# Side-chain replacements in a minibinder against a bacterial ligase

The target was UDP-N-acetylmuramoyl-L-alanyl-D-glutamate--2,6-diaminopimelate ligase, an enzyme of bacterial cell wall synthesis.

Target sequence, possibly a single domain: MAGQLFTVVVDYAHTEDALVRLLTAAEALKVGRIITVFGCGGDRDRGKRPKMGAAAVRYSDVVILTSDNPRTEDPHAILDQVEGGVIEALQQRPHVQYRKIADRRQAIEEAVREACSTDMVLIAGKGHEDYQIVGTEKLHFDDREVARSAIQRLGIEI

Starting minibinder, 89 residues: RKRRSHNLIILRAKHDDGSWIFIEIDPNHVKAIMVDPDGNEFEIDADGEDFDEEEIEIVIEILKELKKENPAQAKLFDYLIEQLEELLQ

The two are predicted to dock like this:
């Protein structure tokens, strides 16, 4: 028997076009589900927020909306604007599972814990960045470290 | 090679005999950890311009074996093998 195998992808995609390209490449490779973790940055173009939310729903089986770099904006306000696009797209694809989890570490941990064999977890927005900008401060946060730790904990808990 | 738009790809596989494999690939780093059923660990951790061709070839062979064991995911394994083969050029 083949055992349990899933994939986690950490990518820099932070625009609608980049996210769509990532998701369509993943669709070409996947067998199971696509589980997408993403968010939008603060103090940046707000017009992309609902578009990215809609794209995530259009191309994923599970969508987990979380924080990227909120900067000086209220993180929940950013999530609400992205969620507007998510909710609109869910009208067309109501079977897509959706969660809003502001804490990015928790969002990644839940995505990895949910993954089944042949699933692909896509963690978009930061790529190799090792910080999260909250206000004017860069706080250490690395998607890669969080994903590695979450995957290793699955081995221990089994 | 020069121009690779790349993301980090992490693959985790667990076999029925209790062995498991963790593989991590990005443009500058290849890491593989393999644990046999007795708990013995083998690790490859190659970064930067110090890619050891023999280590990369070992990871490619591991991926080929995983492909044989998981034929439904052959496209994924072919993609990963191609990424690693580009590092050898």
């Amino acid at each position: 028997m083949a055992g349990q195998l899933f994939t986690v992808v950490v990518d820099y995609a932070h625009t609608e076009d980049a996210l769509v390209r990532l998701l369509t490449a993943a669709e070409a490779l996947k067998v199971g589900r696509i589980i997408t973790v993403f968010g939008c940055g603060g103090d940046r173009d707000r017009g992309k927020r609902p578009k990215m939310g809609a794209a995530a729903v259009r191309y994923s089986d599970v969508v987990i909306l979380t924080s990227d770099n909120p900067r000086t904006e209220d993180p929940h306000a950013i999530l609400d604007q992205v969620e507007g696009g998510v909710i609109e797209a869910l009208q067309q694809r109501p079977h897509v599972q959706y969660r809003k989890i502001a804490d990015r570490r928790q969002a990644i941990e839940e995505a990895v814990r949910e993954a089944c064999s042949t699933d692909m977890v896509l963690i978009a927005g930061k790529g190799h960045e090792d910080y999260q900008i909250v206000g004017t401060e860069k706080l250490h946060f690395d998607d890669r470290e969080v994903a590695r730790s979450a995957i290793q904990r699955l081995g221990i808990e089994i | 090679r020069k121009r690779r738009s790349h993301n980090l790809i992490i693959l985790r596989a667990k076999h029925d005999d209790g062995s498991w494999i963790f593989i991590e690939i990005d443009p500058n780093h290849v890491k593989a950890i393999m644990v046999d059923p007795d708990g013995n660990e083998f690790e490859i951790d190659a970064d930067g311009e110090d890619f050891d061709e023999e280590e990369i070839e070992i990871v490619i062979e591991i991926l080929k074996e995983l492909k044989k064991e998981n034929p439904a995911q052959a496209k994924l394994f072919d993609y990963l093998i191609e990424q690693l083969e580009e590092l050898l050029q």

All structures and effects on binding described here were computed, and none was measured.

At the starting site, the binder's first strand ran alongside a target strand, with binder L8, I10, R12 and K14 forming backbone hydrogen bonds to target V10, V8, F6 and Q4, respectively. The binder's second strand met R148 and I151 on a target helix, while its second helix reached target L5 and L29. Each trial made one replacement in the current lead, the best design up to that point, and was judged against it.

## The paired strand and the binder's second helix

Trial 1 made the replacement R12P in the binder's first strand, where arginine paired with target F6 and rested against both F6 and I151. Predicted binding was weaker. Proline still touched both residues, but the backbone bond to F6 disappeared, as did the one between binder K14 and target Q4. Proline has no amide hydrogen to donate, which probably frayed this end of the pairing.

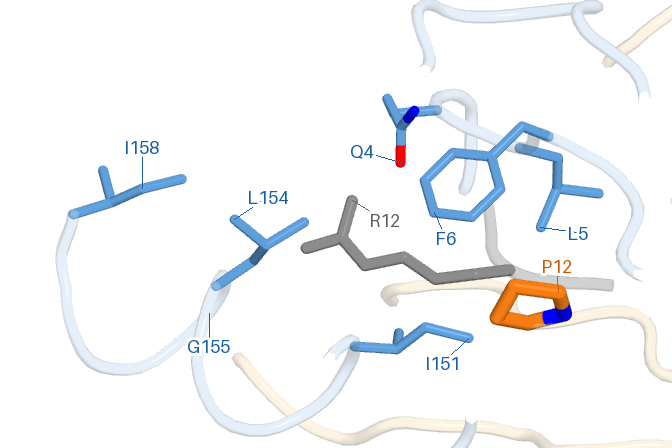
R12P is shown with the old side chain in gray, the new one in orange, and target residues including Q4, F6 and I151 in blue. Dashes in these pictures mark polar contacts in a single prediction; a bond that most other predictions lack is treated as absent in the text.

Trial 2 tested F77V in the binder's second helix, where the phenylalanine leaned on target L5. Predicted binding was essentially unchanged. Valine made no lasting target contact, but binder N70 and Q73 now reached L5 and may have compensated for the missing ring. The current lead kept F77.

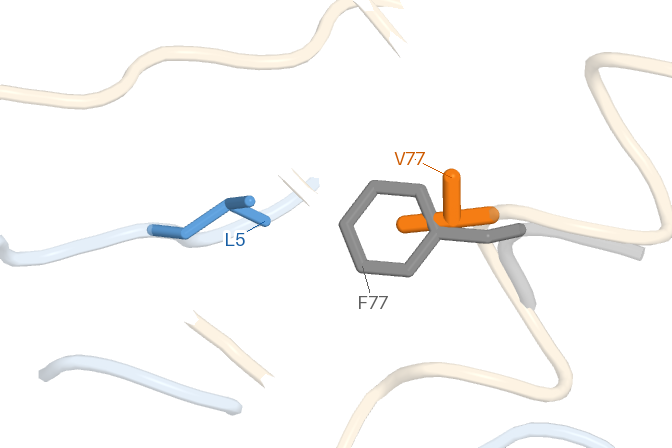
F77V is shown beside target L5.

In trial 3, I10K replaced a first-strand isoleucine that paired with target V8 and touched I151. The design was predicted to bind far more weakly. It could not be placed reliably on the target, so its contacts were unknown. A plausible cause was the cost of bringing a positive charge into a nonpolar contact near target R144 and R148.

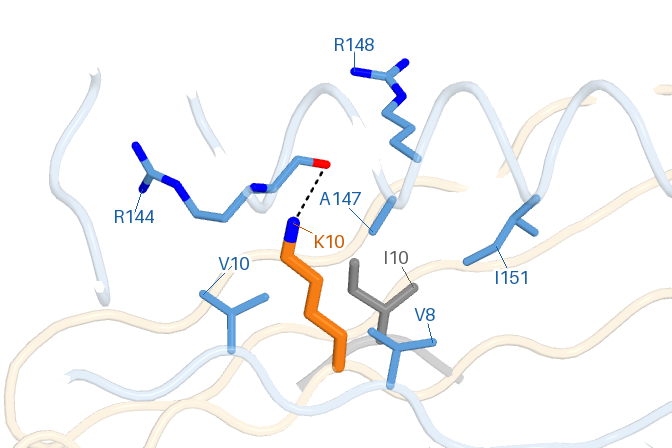
I10K is shown with target V8, R144, R148 and I151.

Trial 4 introduced A13R further along the strand, where alanine lay against target L5. The replacement was computed to be unfavorable. Arginine retained that contact, but binder L11 lost its own with L5, and the hydrogen bonds from binder N7 to target D11 and binder K14 to target Q4 vanished. The long side chain may have crowded the paired strands.

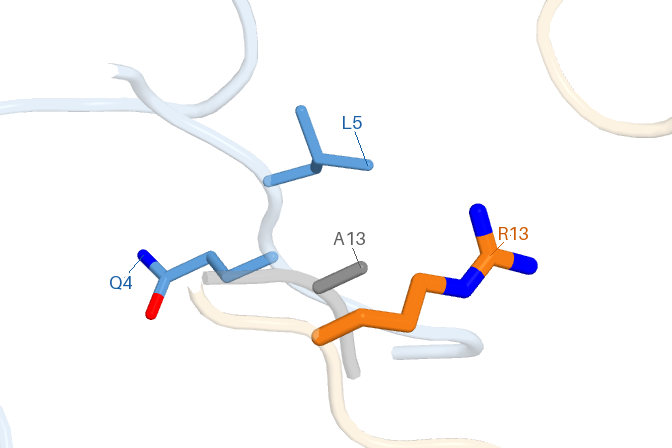
A13R is shown next to target Q4 and L5.

Trial 5 returned to the second helix with L76V, at a leucine that only grazed target T7 and L29. Predicted binding was weaker. Valine grazed the same residues, but the binder shifted: its L8 lost both backbone pairing and packing with target V10, and its N7 lost the bond to target D11. Valine suits helices less well than leucine and may have altered how this helix supported the strand.

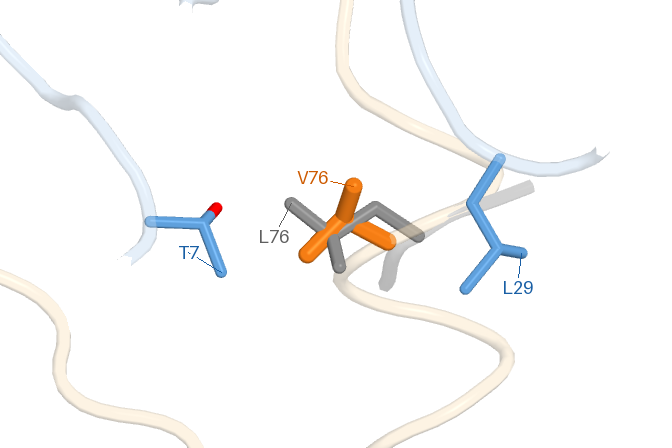
L76V is shown with target T7 and L29.

## The rim and the strand beside target F6

Trial 6 placed D26H in the binder's second strand, where aspartate contacted target H128. The replacement was computed to be about neutral and was not kept. Histidine only brushed target R148, and binder N7 lost its hydrogen bond to target D11. The original contact with H128 apparently contributed little.

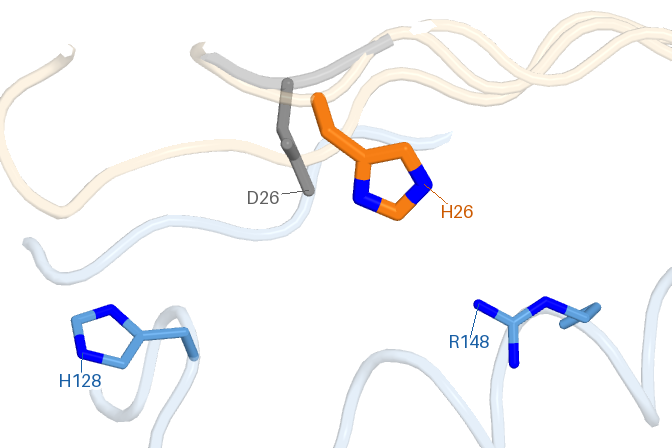
D26H is shown with target H128 and R148.

Trial 7 made A72Y in a binder loop, where alanine had faint contact with target V31. This design was predicted to bind more weakly. Tyrosine engaged V31 no more closely and nothing changed elsewhere, so the contacts did not explain the result.

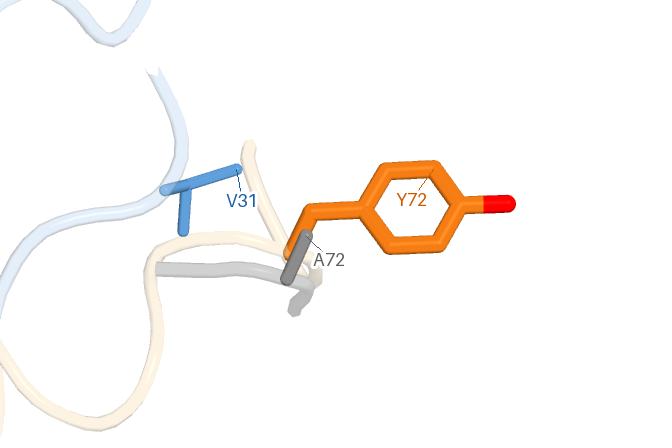
A72Y is shown near target V31.

In trial 8, R12E reversed the charge of the strand residue that paired with target F6 and touched F6 and I151. The replacement was computed to be unfavorable. Glutamate lost the backbone bond and merely skimmed target Q4, L5 and I151, while binder I10 also came away from I151. A carboxylate probably suited this nonpolar patch less well than arginine, whose longer hydrocarbon stem could lie against it.

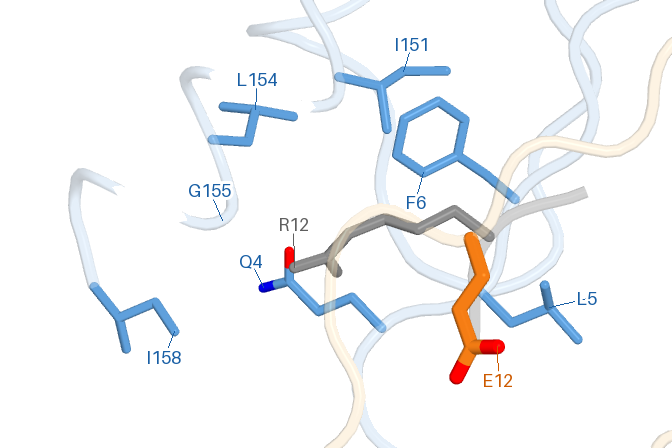
R12E is shown among target Q4, L5, F6 and I151.

## The loops facing target D11 and V31

Trial 9 tested N7S in the loop just before the first strand. The asparagine had touched target V9 and D11 and formed a hydrogen bond to D11. Predicted binding was stronger, and the N7S design became the current lead. Serine kept the bond and contact with D11 while giving up V9. Its shorter side chain may have made the same polar link with less strain.

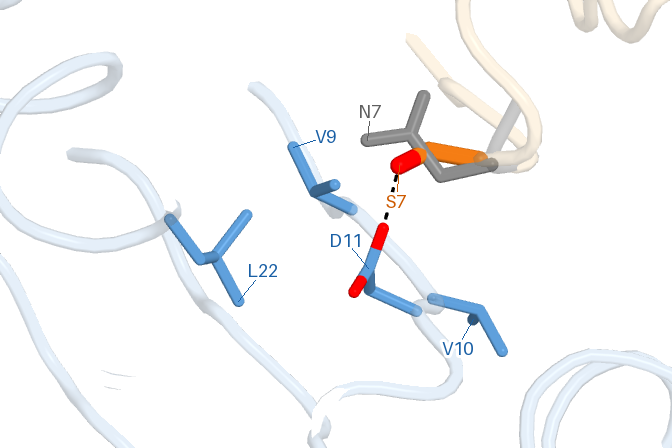
N7S is shown with target V9, V10 and D11.

Trial 10 added A72L to this new lead, at the loop alanine just within reach of target V31. Predicted binding stayed about the same, so alanine remained. Leucine settled against V31, but binder L8 lost its packing with target V10, and the two changes may have offset each other.

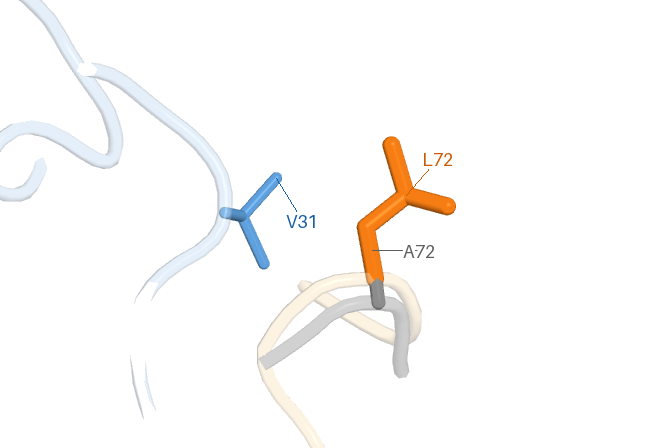
A72L is shown near target V31.

## The strand face against the target helix

Trial 11 made I10F at the isoleucine that paired with target V8 and contacted I151. The replacement was computed to be roughly neutral and was not carried forward. Phenylalanine preserved the backbone bond and spread across target V8, R144, A147, R148 and I151, while binder L8 lost its packing with target V10. The ring seemed to fit at its neighbor's expense, a reminder that broader contact need not improve a design.

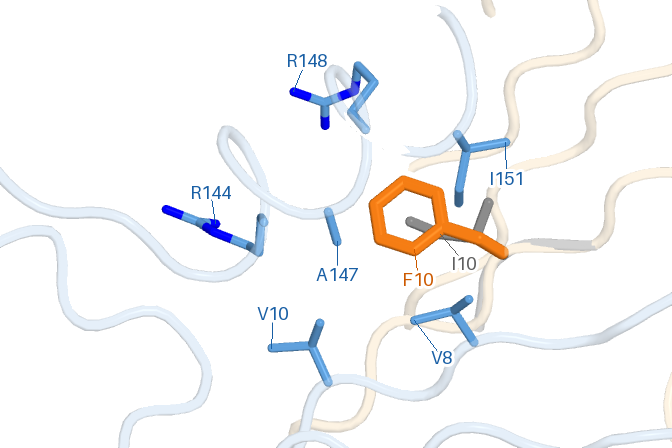
I10F is shown among target V8, R144, A147, R148 and I151.

Trial 12 introduced R12V, replacing the arginine that paired with target F6 and lay against F6 and I151. The design was predicted to bind far more tightly and became the current lead, now carrying N7S and R12V. Valine kept those interactions and also reached target I156. On the binder's second strand, W20 gained contacts with target E157 and I158, and F22 with I158.

Valine is compact, nonpolar and well suited to strands. It probably supported the pairing that proline and glutamate had disrupted, while leaving room for the target's C-terminal tail to settle against the binder's aromatic side chains.

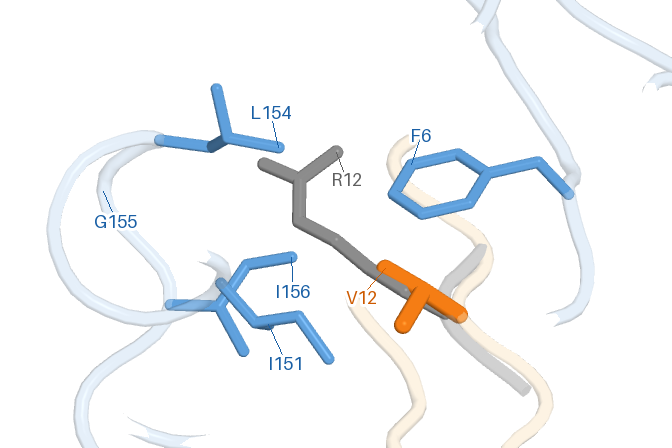
R12V is shown with target F6, I151 and I156.

In trial 13, I10L changed the shape of a residue that paired with target V8 and now touched both V8 and I151. Predicted binding was weaker. Leucine held on to V8 but lost I151. Binder V12 also lost target I156, binder L11 and A13 lost target L5, and binder K31 came near the similarly charged target R148. Since isoleucine and phenylalanine both reached I151, shape appeared to matter here as well as nonpolar character.

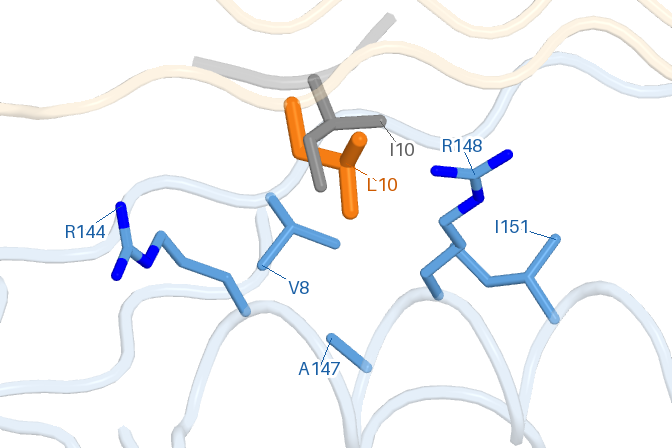
I10L is shown with target V8, R148 and I151.

## The binder's N-terminal loop and the start of its strand

Trial 14 tested R3H at a loop arginine that had no persistent contact with the target. The replacement was computed to be unfavorable. Histidine made none either, yet contacts along the strand rearranged, with binder I10, L11 and V12 losing target I151, L5 and I156, respectively, as some new contacts formed. How so remote a replacement could cause this was unclear.

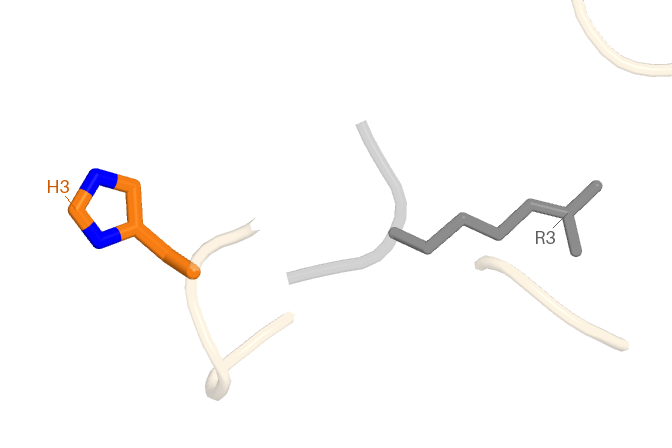
R3H is shown with the old binder laid onto the new pose and no target residue close enough to draw.

Trial 15 made L8V at the start of the first strand, where leucine paired with target V10 and rested against V10 and R144. Predicted binding was little changed, and the current lead kept leucine. Valine preserved the backbone bond and the R144 contact, trading packing with V10 for target H128, while binder I10 lost target I151. Either side chain seemed acceptable with the pairing intact.

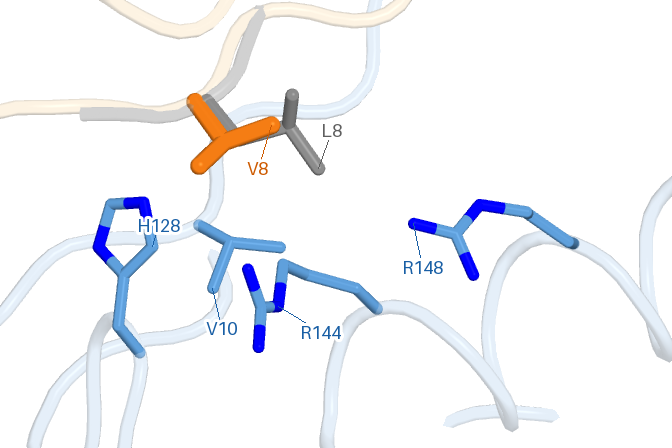
L8V is shown with target V10, H128 and R144.

## The whole interface

The best design came from trial 12. It carried N7S and R12V and was predicted to bind far more tightly than the starting minibinder.

Final sequence: RKRRSHSLIILVAKHDDGSWIFIEIDPNHVKAIMVDPDGNEFEIDADGEDFDEEEIEIVIEILKELKKENPAQAKLFDYLIEQLEELLQ

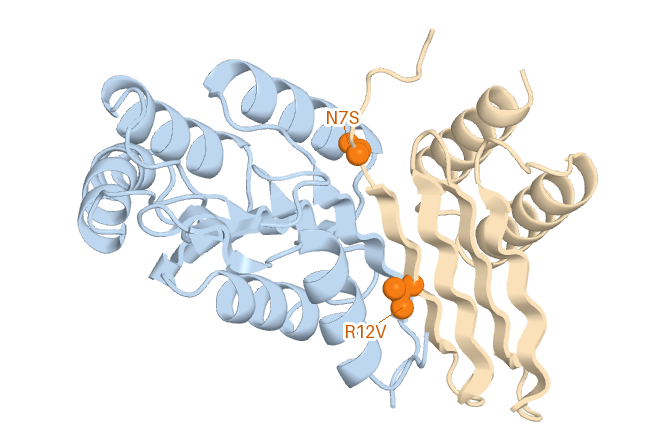
The final complex is shown with the target in pale blue, the binder in pale orange, and the side chains changed by N7S and R12V as orange spheres.

The predictions favored a binder whose positions 8, 10, 12 and 14 kept their backbone pairing with target V10, V8, F6 and Q4. Position 12 did best with a compact, nonpolar valine against target F6, I151 and I156, with binder W20 and F22 meeting the target's tail. Position 10 called for a nonpolar side chain that reached target I151, either isoleucine or phenylalanine, and position 8 accepted leucine or valine. Smaller residues were preferred nearby: serine over asparagine at position 7 for bonding to target D11, and alanine over arginine at position 13 beside target L5.

The predictions argued against proline or glutamate at binder position 12, and against leucine and especially lysine at position 10. They also disfavored R3H, A72Y and L76V, so even binder positions with little or no target contact could not be assumed free to change.